A tyrosine on a helix crowded with arginines marked our site on the target, the ribonuclease P protein component of Candidatus Hakubella thermalkaliphila.

Here was the target sequence: MPERMVGALKRGREFRRVYREGKSVSDRLLVLYYLKGSAQGISRVGITVGHRVGPAVHRNRVKRLIKESIRSKEGIAKRGYELVVVAKNDSCHRNFREIDQSMDSLLQKARIIPG

And here was the starting design, a helical minibinder of 94 residues: QEEEEEEYEFEKELFEKAVEEFNEKYGEVSEEVIELAYKFIRLYKEYGEDNEEALEEKLEEQKEKDEELGKKIIKLITLFLDIVEEAEEEAAAQ

In silico complex, binder last:
């Protein structure tokens, strides 16, 4: 089995569909948009980081932390979700533990992982 | 001058198509949603290659202010962007 169990969601039409049709939950650090896809199989995840988070180095770091957090959620990969995670300004100064706790909380609110 | 007016008219035409699609899918769109959506689209064009991320940030700020209004703005803007993408693909096709 591949090391990564979650596919990347391409920007453009796929992102826009999740924003338009999906539900959302949020906290101080992140917004999670989610849509239960009609296709079975691999969940898809897109990540975006706003410009006010900071320079490209900081935005790329936040994006990497979010990728690592999602990758650790083994219960997601085969449930056919389409997810978009939006990093808010406050995420810039957070470590992995804080990002991961936010991600857990939001996935639980969305009922994507168990409480 | 002349090229900017033609681009503005084409953009407005595509935006009007997005309004028509919104009305068909979600019911009649309000003037407030139309005005704010177009304002955000204009801001989007100012940012270059990072346009989508900047637009997404502004949309989240609007949704935090008024969730229902923000959701409608998101719907209209995403329909517009899909229409623009389709028009660009059609122009590129032979």
């Amino acid at each position: 089995m591949p090391e990564r169990m979650v596919g990347a969601l391409k920007r453009g039409r796929e992102f826009r569909r999740v924003y338009r049709e999906g539900k959302s939950v949020s906290d101080r650090l992140l917004v999670l948009y989610y849509l239960k896809g009609s296709a079975q199989g691999i969940s898809r995840v897109g990540i975006t980081v706003g410009h006010r988070v900071g320079p490209a180095v900081h935005r790329n770091r936040v994006k990497r932390l979010i990728k690592e957090s999602i990758r650790s959620k083994e219960g997601i990969a085969k449930r056919g979700y389409e997810l978009v995670v939006v990093a808010k300004n406050d995420s810039c100064h957070r470590n992995f533990r804080e990002i991961d706790q936010s991600m857990d909380s939001l996935l639980q609110k969305a009922r994507i992982i168990p409480g | 001058q002349e090229e900017e007016e033609e681009e503005y008219e084409f953009e407005k035409e595509l935006f009007e198509k997005a309004v028509e699609e919104f009305n068909e899918k979600y019911g009649e769109v309000s003037e407030e949603v139309i005005e704010l959506a177009y304002k955000f689209i204009r801001l989007y064009k100012e940012y270059g290659e990072d346009n989508e991320e900047a637009l997404e940030e502004k949309l989240e700020e609007q949704k935090e202010k008024d969730e229902e209004l923000g959701k409608k703005i998101i719907k209209l803007i995403t329909l517009f962007l899909d229409i623009v993408e389709e028009a660009e693909e059609e122009a590129a096709a032979q």

Every structure and every effect on binding came from computational prediction, and none was measured. Each candidate was built from the best design so far, which I'll call the parent sequence.

We began with Y26T, in the binder's first helix, where Tyr26 hydrogen-bonded to the target's Glu21. This candidate was predicted to bind more weakly than the parent sequence. It could not be placed reliably on the target, but threonine probably held its hydroxyl too close to the backbone to reach the glutamate.

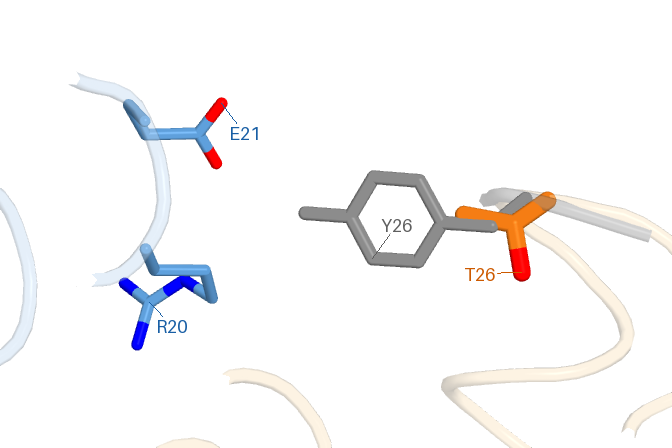
Y26T overlaid on the parent pose, with the old side chain gray, the new one orange, and target residues Arg20 and Glu21 blue. Each close-up shows one of several predicted models, with close polar atoms joined by dashes; the text counts only contacts that most of the models share.

L79A trimmed a leucine in the binder's fourth helix that rested against the target's Arg20. Compared with the parent sequence, it ranked lower for predicted binding. Its pose was uncertain, though alanine plausibly offered the arginine too little surface.

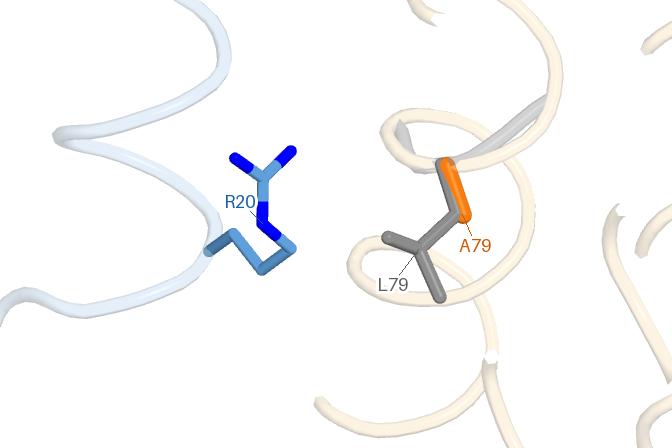
L79A on the parent pose, beside target Arg20.

In the binder's third helix, E64D shortened a glutamate that formed a salt bridge with the target's Lys88. The mutation rendered the modelled binder less potent at binding. No dependable pose emerged, but with the charge unchanged, reach may have mattered.

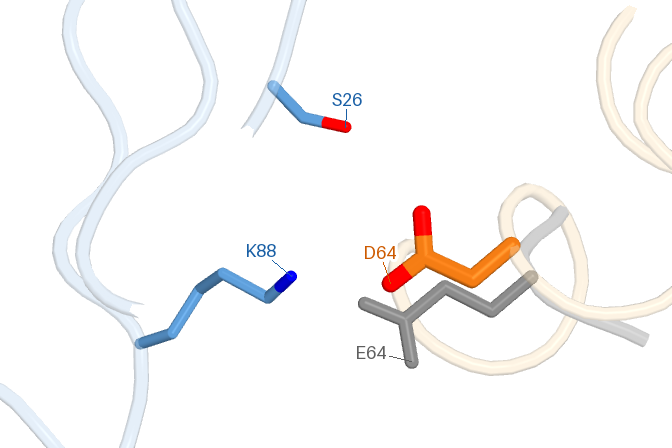
E64D on the parent pose, near target Ser26 and Lys88.

Next came E61W with D82E. The binder's Glu61 had paired with target Arg52, and its Asp82 with target Arg16 and Arg20. Together, the mutations were predicted to hinder binding. Either could have disturbed a salt bridge, and without a trustworthy pose the cause stayed open.

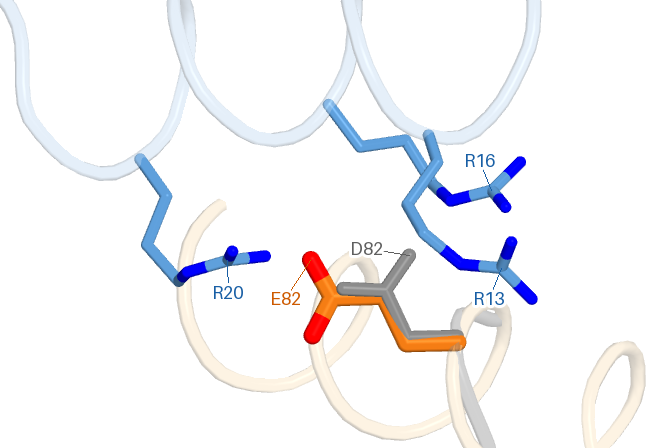
D82E on the parent pose, with target Arg13, Arg16 and Arg20.

L79F and L81Q replaced leucines lying against the target's Arg20 and Arg16, respectively. This candidate was expected to bind less avidly than the parent sequence. Its placement was unresolved, so the ring's bulk and the amide's polarity both remained suspects.

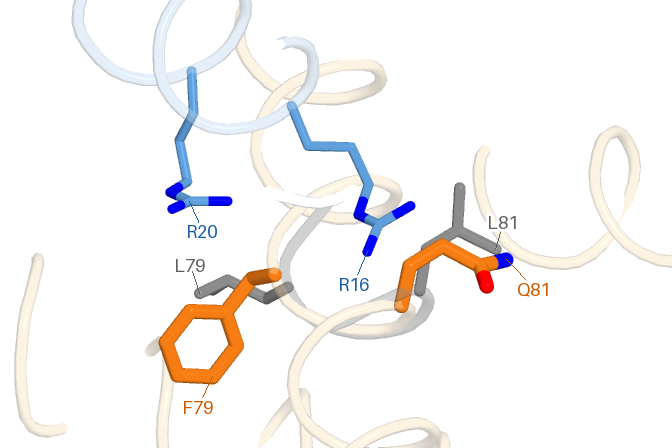
L79F and L81Q on the parent pose, with target Arg16 and Arg20.

L81K changed only the leucine touching target Arg16. The computed consequence was weakened binding. The new contacts were uncertain, but a positive charge would likely have been unwelcome beside an arginine.

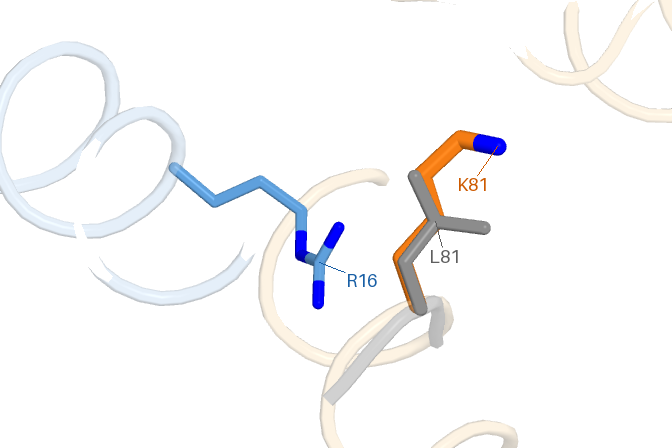
L81K beside target Arg16.

L81E put the opposite charge there, while E52Y replaced a binder glutamate salt-bridged to the same target Arg16. In the prediction, this binder bound more weakly than the parent sequence, and no clear pose emerged. I cannot separate the mutations, although every polar replacement of binder Leu81 fitted a preference for nonpolar packing.

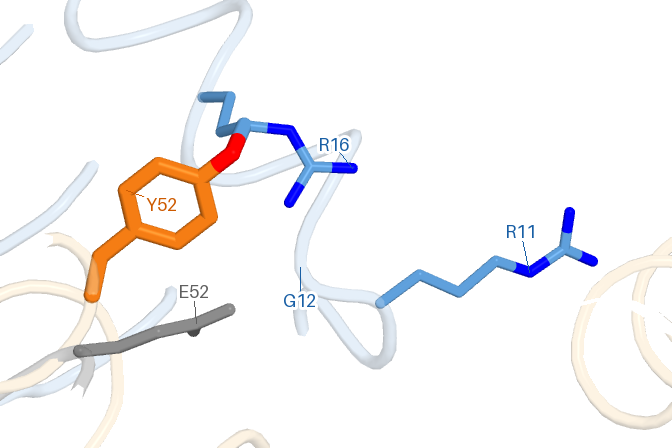
E52Y near target Arg11, Gly12 and Arg16.

E60D shortened a glutamate that lay against the target's strand residues Val31 and Tyr33 and hydrogen-bonded to the latter. Set against the parent sequence, the candidate ranked lower for modelled binding. Its position was unsettled, but aspartate may have fallen short of the tyrosine hydroxyl.

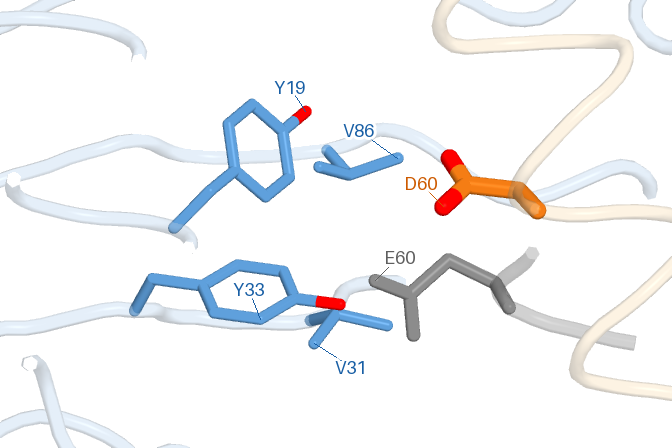
E60D among target Tyr19, Val31, Tyr33 and Val86.

Still on the starting design, E52F and E56M replaced acids in the third helix. Binder Glu52 had paired with target Arg16, while binder Glu56 had paired with target Arg11 and hydrogen-bonded to target Tyr19 and Thr48. These mutations made the binder far more potent in predicted binding, and this became the parent sequence.

The new Phe52 lay against target Arg16 and Tyr19, and Met56 also met Tyr19. Elsewhere, binder Glu53 now touched target Thr48, and binder Lys58 came near the like-charged target Arg52. Nonpolar contact around the tyrosine may have outweighed the lost polar bonds, although this candidate alone could not apportion the credit.

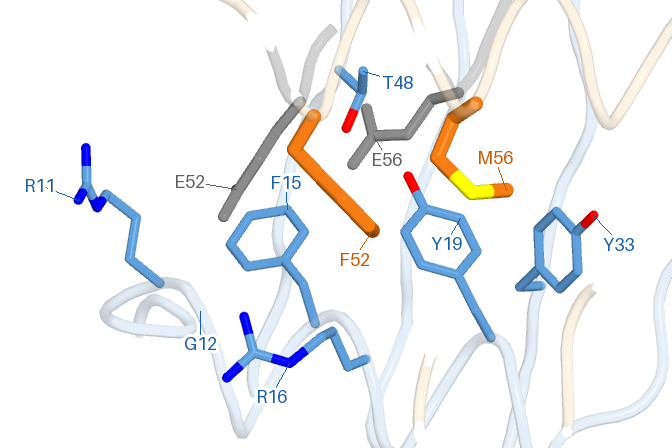
E52F and E56M with target residues including Arg11, Arg16, Tyr19 and Thr48.

E60F then replaced the glutamate still hydrogen-bonded to target Tyr33. For this binder, the mutation hindered computed binding. The ring made contact with the target's Tyr19, Tyr33 and Val86, but the hydrogen bond was gone. Taken with E60D, this suggested that the position needed both a polar tip and enough length to deliver it.

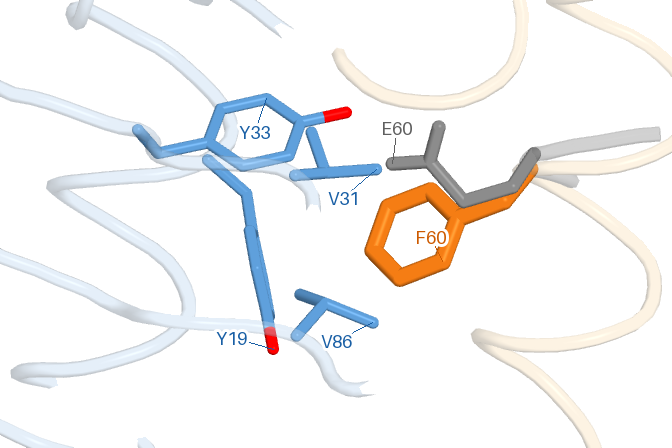
E60F among target Tyr19, Val31, Tyr33 and Val86.

T78Q altered a fourth-helix threonine that nestled against target Arg16 and Arg20, hydrogen-bonding to Arg20. The resulting binder was expected to bind far less avidly than the parent sequence. There was no reliable pose to inspect, but the longer glutamine perhaps could not fit so close to the target helix.

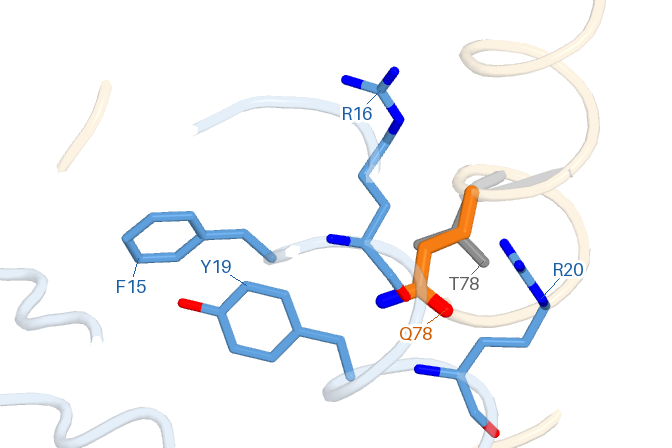
T78Q on the parent pose, with target Phe15, Arg16, Tyr19 and Arg20.

E57H arrived together with E85T. Binder Glu57 had hydrogen-bonded to the backbone of target His51 and Arg52 and paired with that arginine's charge, while binder Glu85 had bridged target Arg13 and Arg16. The predicted result was weakened binding.

His57 touched target Val49 and Gly50, bonding to the glycine's backbone, and Thr85 hydrogen-bonded to target Arg16. Binder Lys75 also lost its bond to the backbone of target Arg20. The neutral replacements apparently did not make up for the salt bridges, though neither was tested alone.

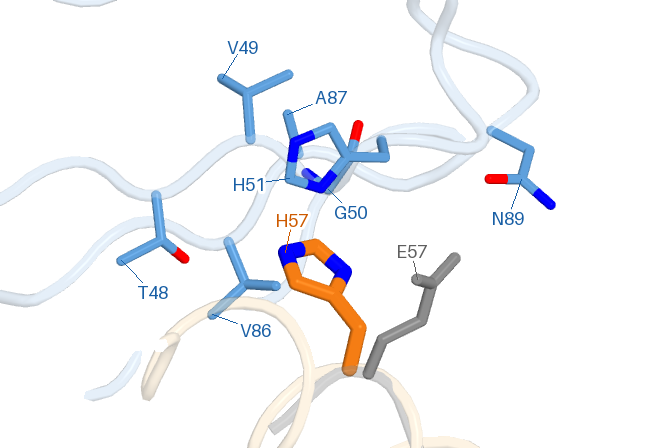
E57H near target Thr48, Val49, Gly50 and His51.

F52E put the original glutamate in place of the ring resting on target Arg16 and Tyr19. This candidate was predicted to bind more strongly than the parent sequence, and it took over that role. Glu52 regained its salt bridge with target Arg16, and binder Lys58 no longer sat near target Arg52, so better charge matching was a likely reason. Notice that only E56M now remained: the earlier gain could be traced to the methionine.

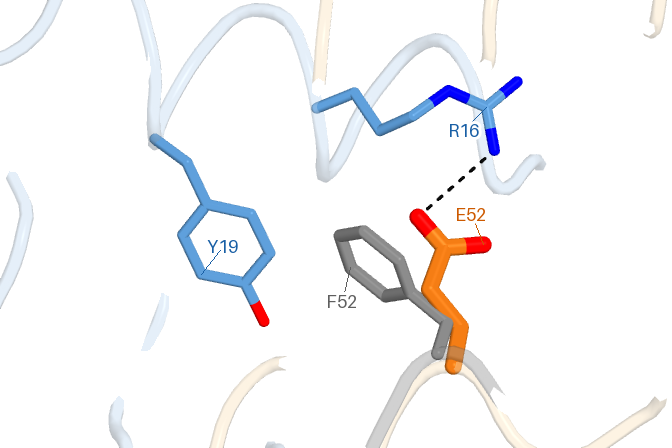
F52E beside target Arg16 and Tyr19.

On that parent, I74Y enlarged a fourth-helix isoleucine that leaned on target Tyr19. The candidate ranked far below the parent sequence for predicted binding. The new tyrosine instead touched and hydrogen-bonded to target Tyr33, while binder Glu52 lost its packing against target Arg16 and binder Thr78 its backbone hydrogen bond to target Arg20. The larger ring may have nudged the interface out of alignment.

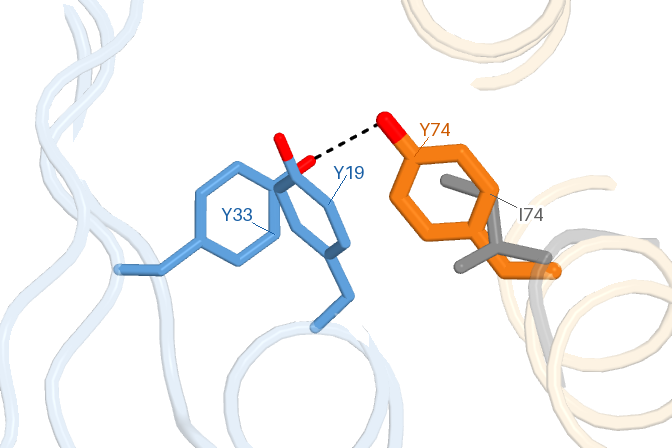
I74Y with target Tyr19 and Tyr33.

D82Q swapped the aspartate bridging target Arg16 and Arg20 for a neutral amide. It left the modelled binder far less potent at binding. Gln82 only grazed target Arg16, binder Thr78 lost a hydrogen bond to target Arg20, and binder Glu85 stopped packing against target Arg13. A short acid probably held this cluster together, consistent with the earlier candidate containing D82E.

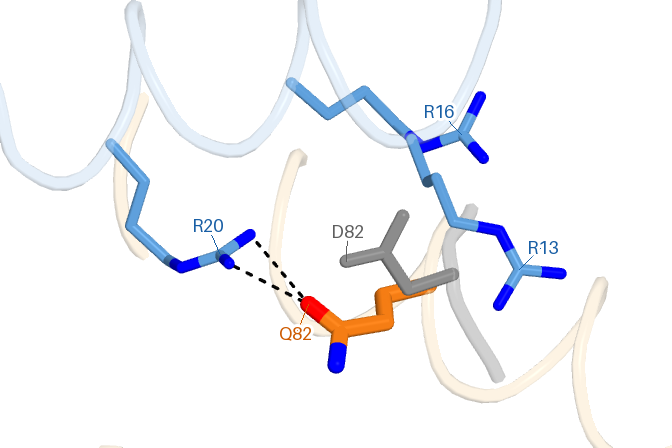
D82Q facing target Arg13, Arg16 and Arg20.

E3S changed a first-helix glutamate with no lasting target contact, and its companion L79I reshaped the leucine against target Arg20. The pair was predicted to be roughly neutral for binding, and the parent sequence was kept. Ser3 likewise found no steady partner, Ile79 maintained the packing, and binder Asn51 gained contact with target His51. A similarly sized aliphatic side chain seemed acceptable at position 79.

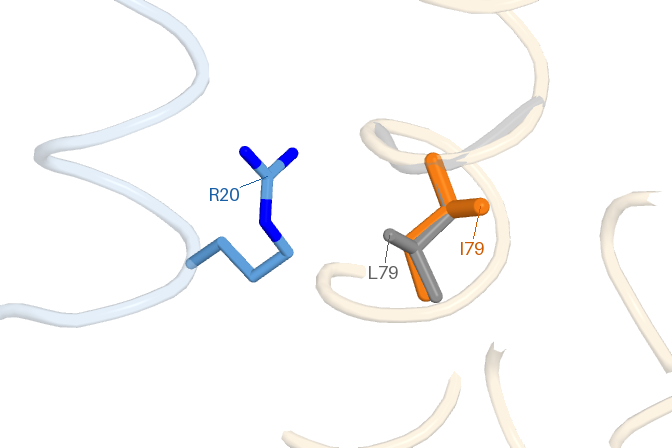
L79I beside target Arg20.

The best design, then, was the starting sequence with E56M alone. Its predicted binding was far better than the start's, and its interface was modelled with confidence.

Its sequence was: QEEEEEEYEFEKELFEKAVEEFNEKYGEVSEEVIELAYKFIRLYKEYGEDNEEALMEKLEEQKEKDEELGKKIIKLITLFLDIVEEAEEEAAAQ

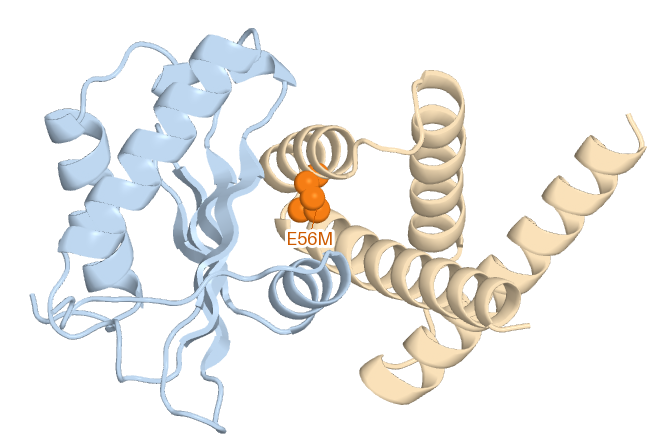
The final complex, with the target pale blue, the binder pale orange, and the E56M side chain as orange spheres.

So what did this target want from a binder? The predictions favored nonpolar side chains against its Tyr19, namely methionine at binder position 56 and isoleucine at 74. Around them they favored acids: binder Glu52, Asp82 and Glu85 facing the target's Arg13, Arg16 and Arg20 cluster, Glu57 and Glu61 near target Arg52, and Glu64 reaching target Lys88. The evidence for positions 57, 61 and 85 came only from paired mutations.

They also favored the binder's compact Thr78 and aliphatic residues at 79 and 81 against the arginines, with Tyr26 and Glu60 hydrogen-bonding to target Glu21 and Tyr33, respectively. On these predictions, the changes to avoid were shortening side chains at 26, 60, 64 or 79, putting a ring at 60 or a charge at 81, and above all adding bulk at 74 or 78 or neutralizing Asp82.